# Side-chain preferences of a nanobody against a Bdellovibrionota dehydratase domain protein

A tryptophan marks the binding site, lying on a β-strand amid leucines and acidic side chains. It belongs to the target, a dTDP-4-dehydro-6-deoxy-alpha-D-glucopyranose 2,3-dehydratase domain-containing protein from Bdellovibrionota, possibly represented here by a single domain.

Target sequence: MKVESAYGNEVYVEDWNTPVMHSDQLWLLAELRILNDVHFFFKLNSDSPDDIYVITVSSFCPLRITDEAYAYTCIGKYVDRKVPREKNEKTSSTYKLWNTSFIKDVDENHALSNYAPERNKNIFQYLIVTQNEWIEFISLDPIEWRLHKNIKEDELVCFYLKKSLE

Starting nanobody (VHH) sequence: QVQLQESGGGLVQPGGSLRLSCSASGSISGFNSLGWYRQALGKQRELVANIGRGGRKYYIDSVKGRFTISRDNAKNMVYLQMNSLKPEDTAVYFCNAVVRVYGIVSRNIDYWGQGTQVTVSS

Predicted complex (target, then binder):
Amino acid sequence: MKVESAYGNEVYVEDWNTPVMHSDQLWLLAELRILNDVHFFFKLNSDSPDDIYVITVSSFCPLRITDEAYAYTCIGKYVDRKVPREKNEKTSSTYKLWNTSFIKDVDENHALSNYAPERNKNIFQYLIVTQNEWIEFISLDPIEWRLHKNIKEDELVCFYLKKSLE
Amino acid sequence: QVQLQESGGGLVQPGGSLRLSCSASGSISGFNSLGWYRQALGKQRELVANIGRGGRKYYIDSVKGRFTISRDNAKNMVYLQMNSLKPEDTAVYFCNAVVRVYGIVSRNIDYWGQGTQVTVSS
Repeated sequence: MKVESAYGNEVYVEDWNTPVMHSDQLWLLAELRILNDVHFFFKLNSDSPDDIYVITVSSFCPLRITDEAYAYTCIGKYVDRKVPREKNEKTSSTYKLWNTSFIKDVDENHALSNYAPERNKNIFQYLIVTQNEWIEFISLDPIEWRLHKNIKEDELVCFYLKKSLE
Repeated sequence: QVQLQESGGGLVQPGGSLRLSCSASGSISGFNSLGWYRQALGKQRELVANIGRGGRKYYIDSVKGRFTISRDNAKNMVYLQMNSLKPEDTAVYFCNAVVRVYGIVSRNIDYWGQGTQVTVSS
């Protein structure tokens, strides 16, 4: 779907199909940045109390984390308050965007577009909307969502910390 | 440390209204989220409504259209207006505040009030 950005450029946005996309109450529980990885830990209010979703992105990905109070600017217009939906359709908490100023800024010298020709067609900015912080990153690779059932946050963070240090 | 204190609970007939208030011992403008949870006898605590620092509100489906959350940063107050109350709304209601702490591991810290009883009796 094409939308006008706050900067007058046409920005393309679509729902990112994820296990958490229809949550009205997605929480960023924890963030662990260690070595070459950033791990993000999420919880849905409607799931089992101890179910936690995790993604891992490279520490070398362009990454932007913005407090919810400041994230609404032009990007917020596209996602859950201004994008037209059918009357009973839930908004998404996860989006793919392209032709954004963020992509253009980080690829000004063609660092991303020249990296691998086949992969350049799939340069997306990913957006995760949570109750506390909005997460944006640019990745050339698909993102795997891992569900961990019946586990405490502290135990899972410790597991990923140990795994990363091995 | 932040202390939260609820007030405004009580006994009400079905269809009635109550307004819950929560006062904070410090500024609430810095909290990432403020909200209300409830716990009925023998059940787990559940989210009812919350409001983000940017003013975005959330309600569970069973209370949408009946309950309204609001915050007053100048008075350090959070409110839950409960209208059209039903017996299934009977519970202890807790005020909650969430602060994000940043470090090698960034995490949320929850603060909780003591709770206020709401009873809707037929």

All structures and effects on binding are computed, not measured. Numbering is sequential along each chain and follows no antibody scheme.

In the starting model, binder CDR1 meets target Trp27 and Asp67, CDR2 lies against target Asp24, Gln25 and Asp67 to Ala69, and CDR3 pairs with the target strand carrying Leu29 and Glu31. Each binder mutant is made from and compared with the parent, the best design so far, and replaces it only if predicted to be better.

## CDR contacts around target Glu68 and the Trp27 strand

R56D is expected to leave affinity about the same. In CDR2, Arg56 forms a salt bridge with target Asp80, whereas aspartate puts a like charge near target Glu68. Contacts shift elsewhere, including a new hydrogen bond from binder Asn32 to target Glu133, which may offset the cost. The mutation is not kept.

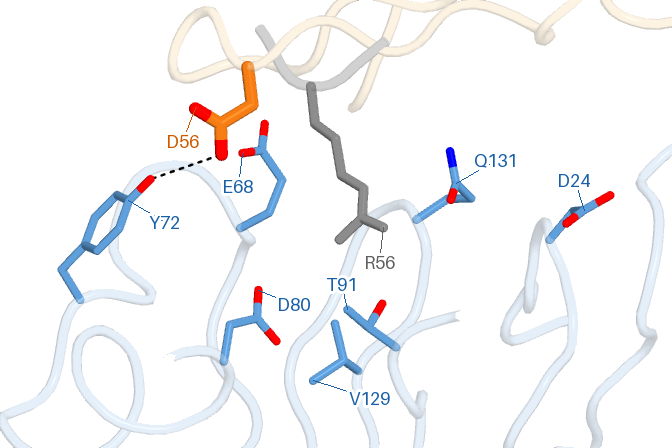
R56D near target Glu68 and Asp80, with the old side chain in gray, the new one in orange and target residues in blue. The close-ups each come from a single predicted structure, whose polar contacts are dashed; some don't hold up in repeat predictions, and the text doesn't count them.

G54Y is expected to reduce affinity. Gly54 of CDR2 makes a backbone hydrogen bond to target Glu68, and the mutant cannot be placed reliably on the target. The close approach may leave no room for a ring, or may need a backbone shape that glycine adopts most easily.

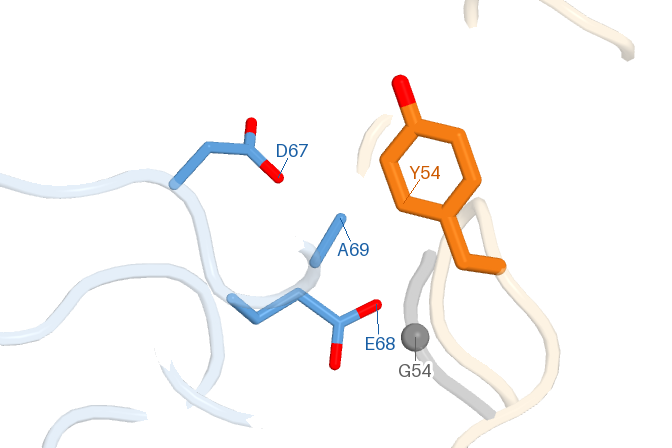
G54Y beside target Asp67, Glu68 and Ala69.

For S33T/G54I/Y102F, the prediction is reduced affinity. In the parent, Ser33 rests on target Trp27, Gly54 bonds to target Glu68, and Tyr102 leans against and hydrogen-bonds to target Glu133. Crowding in CDR2 and loss of the tyrosine hydroxyl are plausible causes, but the mutant has no dependable pose and the mutations cannot be separated.

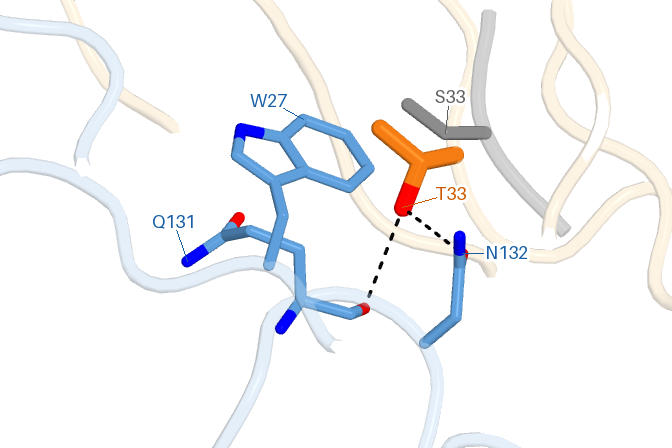
S33T with target Trp27, Gln131 and Asn132.

V105D, in CDR3, is predicted to lower affinity. Valine makes a hydrophobic contact with target Val157. The mutant's placement is uncertain, but a carboxylate is probably a poor substitute, being costly to strip of water against a nonpolar partner on an already acidic surface.

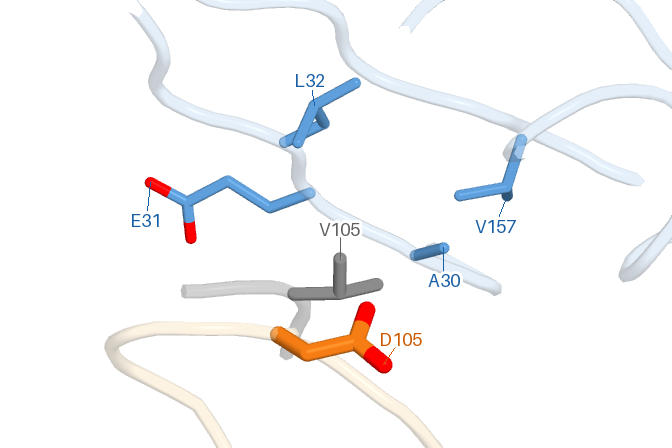
V105D laid onto the parent's pose, with target Glu31, Leu32 and Val157.

N32Y/R100L/I104V is expected to reduce affinity. Binder Asn32 hydrogen-bonds to target Asp67, while binder Arg100 bonds to the backbone of target Leu28 and Leu29 and pairs with target Glu133. Binder Ile104 only grazes the target. Leucine cannot supply arginine's polar contacts, although with no reliable model of this triple mutant the cause remains open.

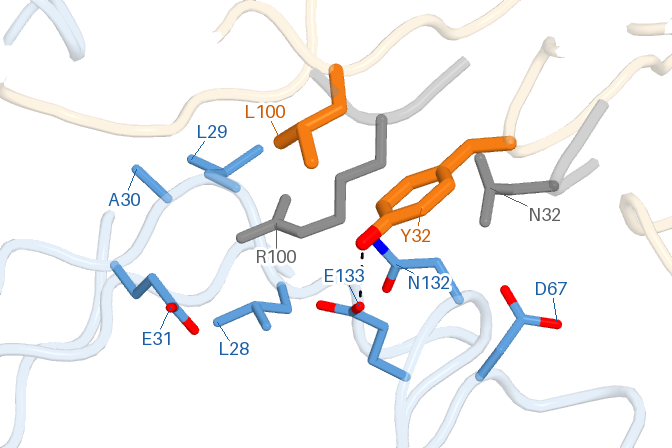
R100L and N32Y with target Leu28, Leu29, Asp67 and Glu133.

R56S has little predicted effect on affinity and is not carried forward. Serine trades the salt bridge to target Asp80 for a hydrogen bond to target Glu68, and CDR1 gains polar contacts while losing its packing on target Trp27. The salt bridge appears replaceable.

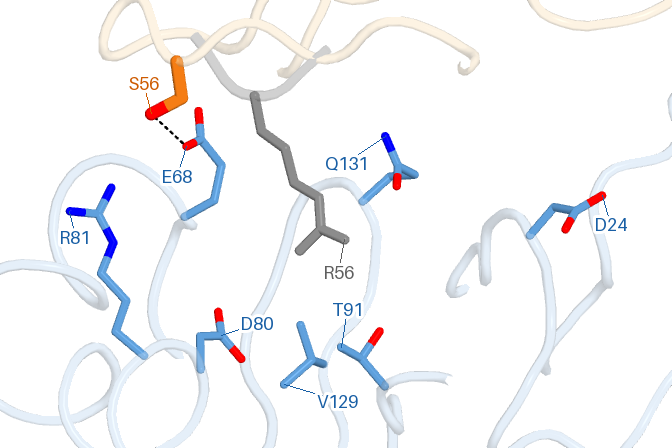
R56S with target Glu68, Asp80 and Arg81.

With G54H, affinity is expected to fall. No trustworthy pose shows whether the backbone hydrogen bond to target Glu68 survives. Histidine and tyrosine differ in chemistry yet fare alike, which suggests that the difficulty is added bulk or lost backbone freedom.

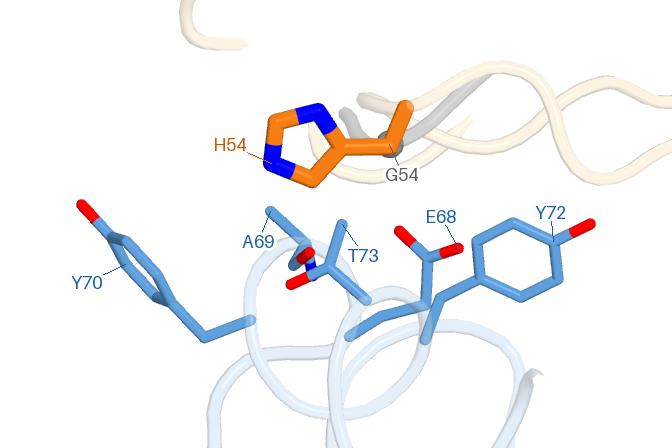
G54H with target Glu68, Ala69 and Tyr70.

The CDR3 mutant V105I/R107F/N108D is expected to have reduced affinity. In the parent, Val105 touches target Val157, Arg107 forms a salt bridge with target Asp154, and Asn108 hydrogen-bonds to target Asn132 and to the backbone of target Leu28 and Leu29. Removing a positive charge while adding a negative one probably suits this acidic surface poorly. The mutant's binding mode is unresolved, however, and no single mutation can be blamed.

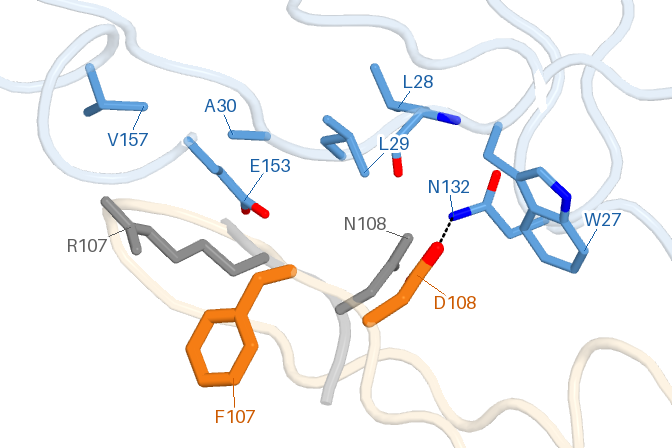
N108D and R107F with target Leu28, Leu29, Asn132 and Glu153.

With R56G, predicted affinity is essentially unchanged, and the parent stands. Glycine gives up the bridge to target Asp80 and makes no lasting contact of its own. Since a basic, an acidic, a small polar and an absent side chain all perform similarly, this position seems to contribute little.

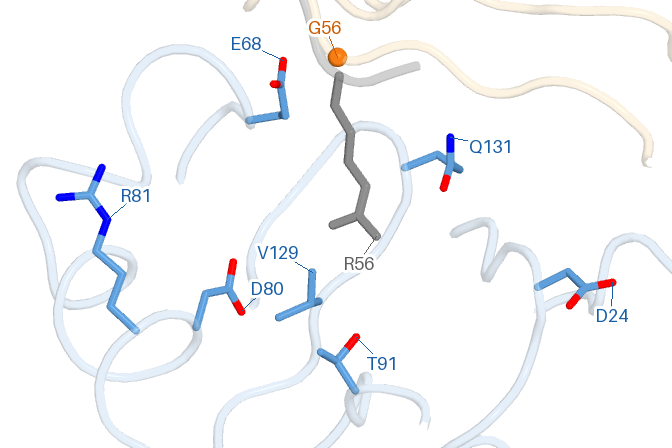
R56G with target Glu68, Asp80 and Arg81.

## The Trp27 strand and the Asp154 helix

N108Q is expected to be neutral for affinity and is not retained. The longer amide loses asparagine's hydrogen bonds to target Leu28 and Asn132 but lies against target Trp27 and Leu29. The main-chain pairing with target Leu29 persists and, together with the new packing, may explain why the exchange is tolerated.

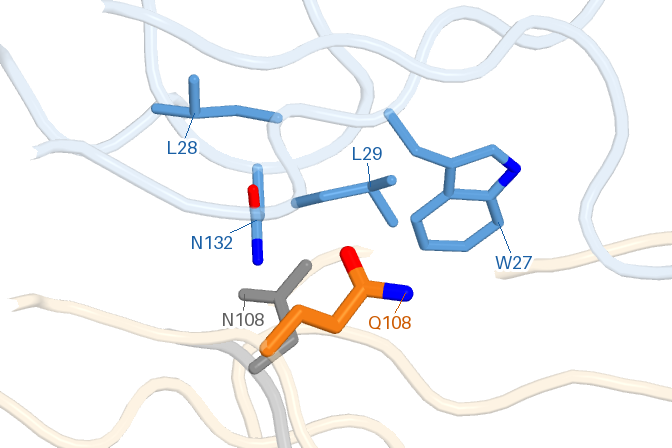
N108Q with target Trp27, Leu28, Leu29 and Asn132.

R107L on its own is predicted to reduce affinity. Binder Arg107 both rests against target Asp154 and forms a salt bridge with it. Leucine could offer nonpolar contact but no charge, so the ion pair probably matters, although the mutant is not modelled well enough to confirm this.

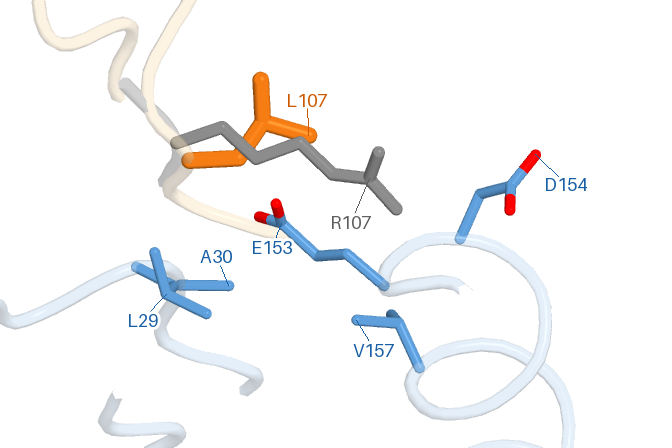
R107L with target Glu153, Asp154 and Val157.

S33T on its own is expected to enhance affinity, and this mutant becomes the parent. Threonine keeps serine's contact with target Trp27 and adds both packing and a hydrogen bond to target Gln131. Its extra methyl group plausibly fills space while the hydroxyl remains available for bonding. The result also suggests that the loss predicted for S33T/G54I/Y102F arises from one or both of the other mutations.

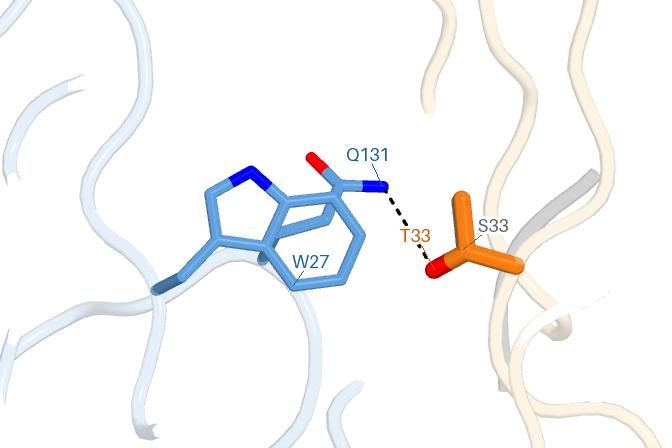
S33T with target Trp27 and Gln131.

G54Y/K57I/R107K is expected to reduce affinity greatly. In the new parent, Gly54 bonds to target Glu68, Lys57 only brushes target Arg85 and Glu86, and Arg107 bridges to both Glu153 and Asp154 of the target. G54Y is already unfavorable alone, and lysine may span two carboxylates less well than arginine. Without a credible pose, the share of each mutation is unknown.

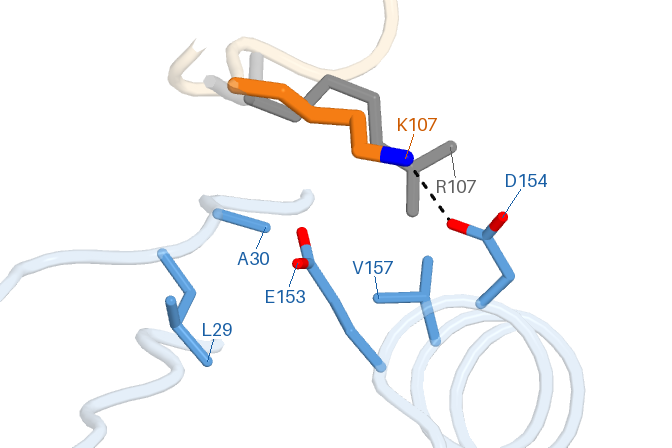
R107K with target Glu153, Asp154 and Val157.

For S106N, no appreciable change in affinity is predicted, and the parent stays. Binder Ser106 pairs with target Glu31 backbone to backbone. Asparagine preserves that bond and adds a further hydrogen bond and packing to the same residue. Meanwhile binder Arg100 loses its contacts with target Leu28, so gains and losses may cancel.

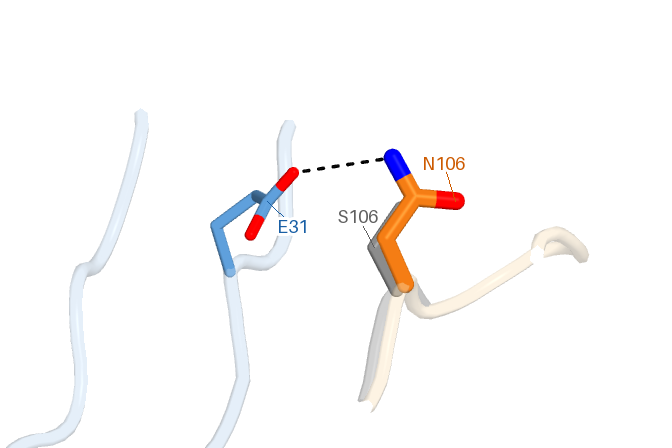
S106N beside target Glu31.

S106T leaves the expected affinity much as it is and is not adopted. Threonine retains the backbone bond and adds a packing contact with target Glu31. Serine, asparagine and threonine perform alike, consistent with a position that works mainly through its main chain.

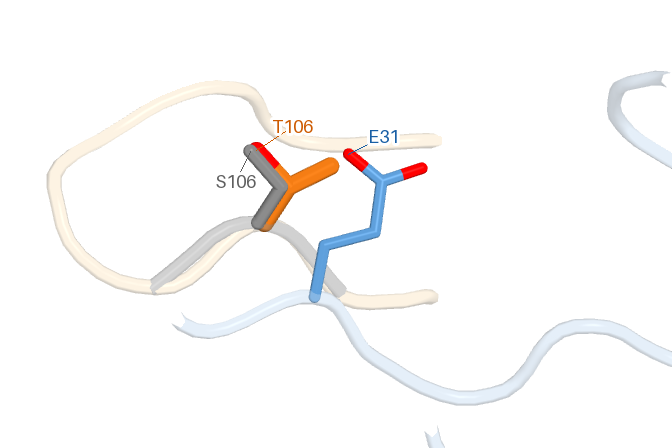
S106T beside target Glu31.

N108R is expected to weaken binding. The parent's asparagine hydrogen-bonds to target Leu28, Leu29 and Asn132, whereas the mutant settles into no convincing pose. Because glutamine is tolerated here, arginine may simply be too large to sit beside the paired strands. A positive charge is evidently not favored everywhere on this acidic target.

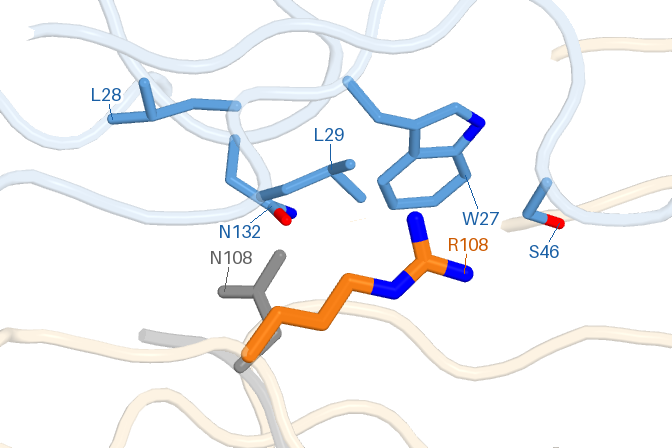
N108R with target Trp27, Leu28, Leu29 and Asn132.

## The Glu68 region and the rim of the interface

G52T/R56I/S106N is expected to enhance affinity, and all three mutations pass into the parent. In CDR2, Gly52 scarcely reaches the target, whereas threonine sits against target Glu68 and hydrogen-bonds to it. Binder residue 56 makes only glancing contact before and after, and binder Asn106 again adds contacts with target Glu31. Since S106N alone and the earlier mutations at position 56 are neutral, Thr52 is a plausible contributor, but no mutant isolates it and the mutations may act together.

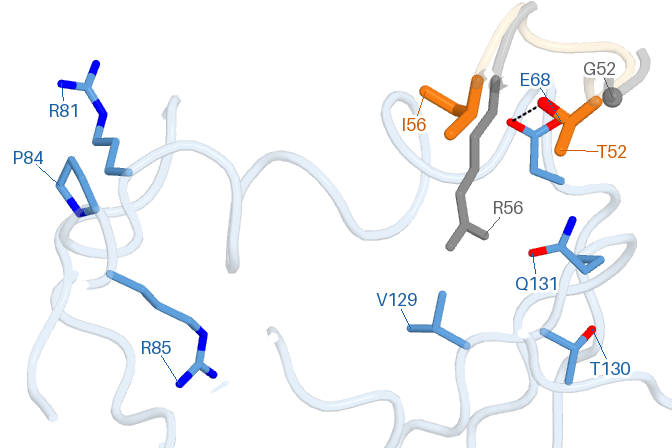
R56I and G52T with target Glu68, Arg85 and Gln131.

With F31I, in CDR1, predicted affinity rises, and the mutation is kept. Neither phenylalanine nor isoleucine makes a persistent contact with the target, so direct contacts do not explain the gain. Next to it, binder Asn32 recovers a hydrogen bond to target Asp67 that is missing in the parent, while binder Thr33 loses a backbone bond to target Asn132. An indirect effect on the shape of the loop is possible.

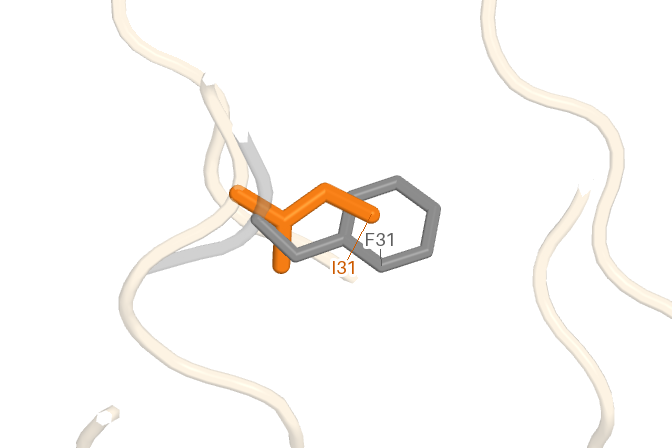
F31I, with no target residue near enough to be drawn.

## The interface as a whole

The best design overall is F31I/S33T/G52T/R56I/S106N, which is expected to have much higher affinity than the starting nanobody. Its interface is modelled with moderate confidence.

Final nanobody sequence: QVQLQESGGGLVQPGGSLRLSCSASGSISGINTLGWYRQALGKQRELVANITRGGIKYYIDSVKGRFTISRDNAKNMVYLQMNSLKPEDTAVYFCNAVVRVYGIVNRNIDYWGQGTQVTVSS

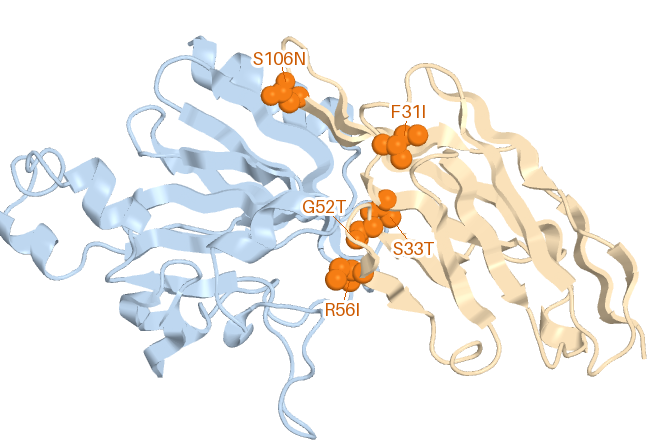
The whole final complex, with the target in pale blue, the binder in pale orange and the side chains that differ from the start as orange spheres.

The predictions favor a binder whose CDR3 pairs with the target strand, through main-chain bonds from positions 106 and 108 to target Glu31 and Leu29. Position 106 accepts several small polar side chains, and position 108 either amide. Around this pairing, the models favor binder Arg107 against target Glu153 and Asp154, and a nonpolar residue such as valine at 105 against target Val157. Binder Arg100 bridges to target Glu31 and Glu133, although it is never mutated alone.

In the other loops, the predictions favor compact residues: threonine at 33 beside target Trp27, glycine at 54 against target Glu68 and, less certainly, threonine at 52. Isoleucine is preferred to phenylalanine at 31, and position 56 is permissive. The changes to avoid, according to the models, are bulk at 54, an acid at 105, loss of the positive charge at 107 and arginine at 108.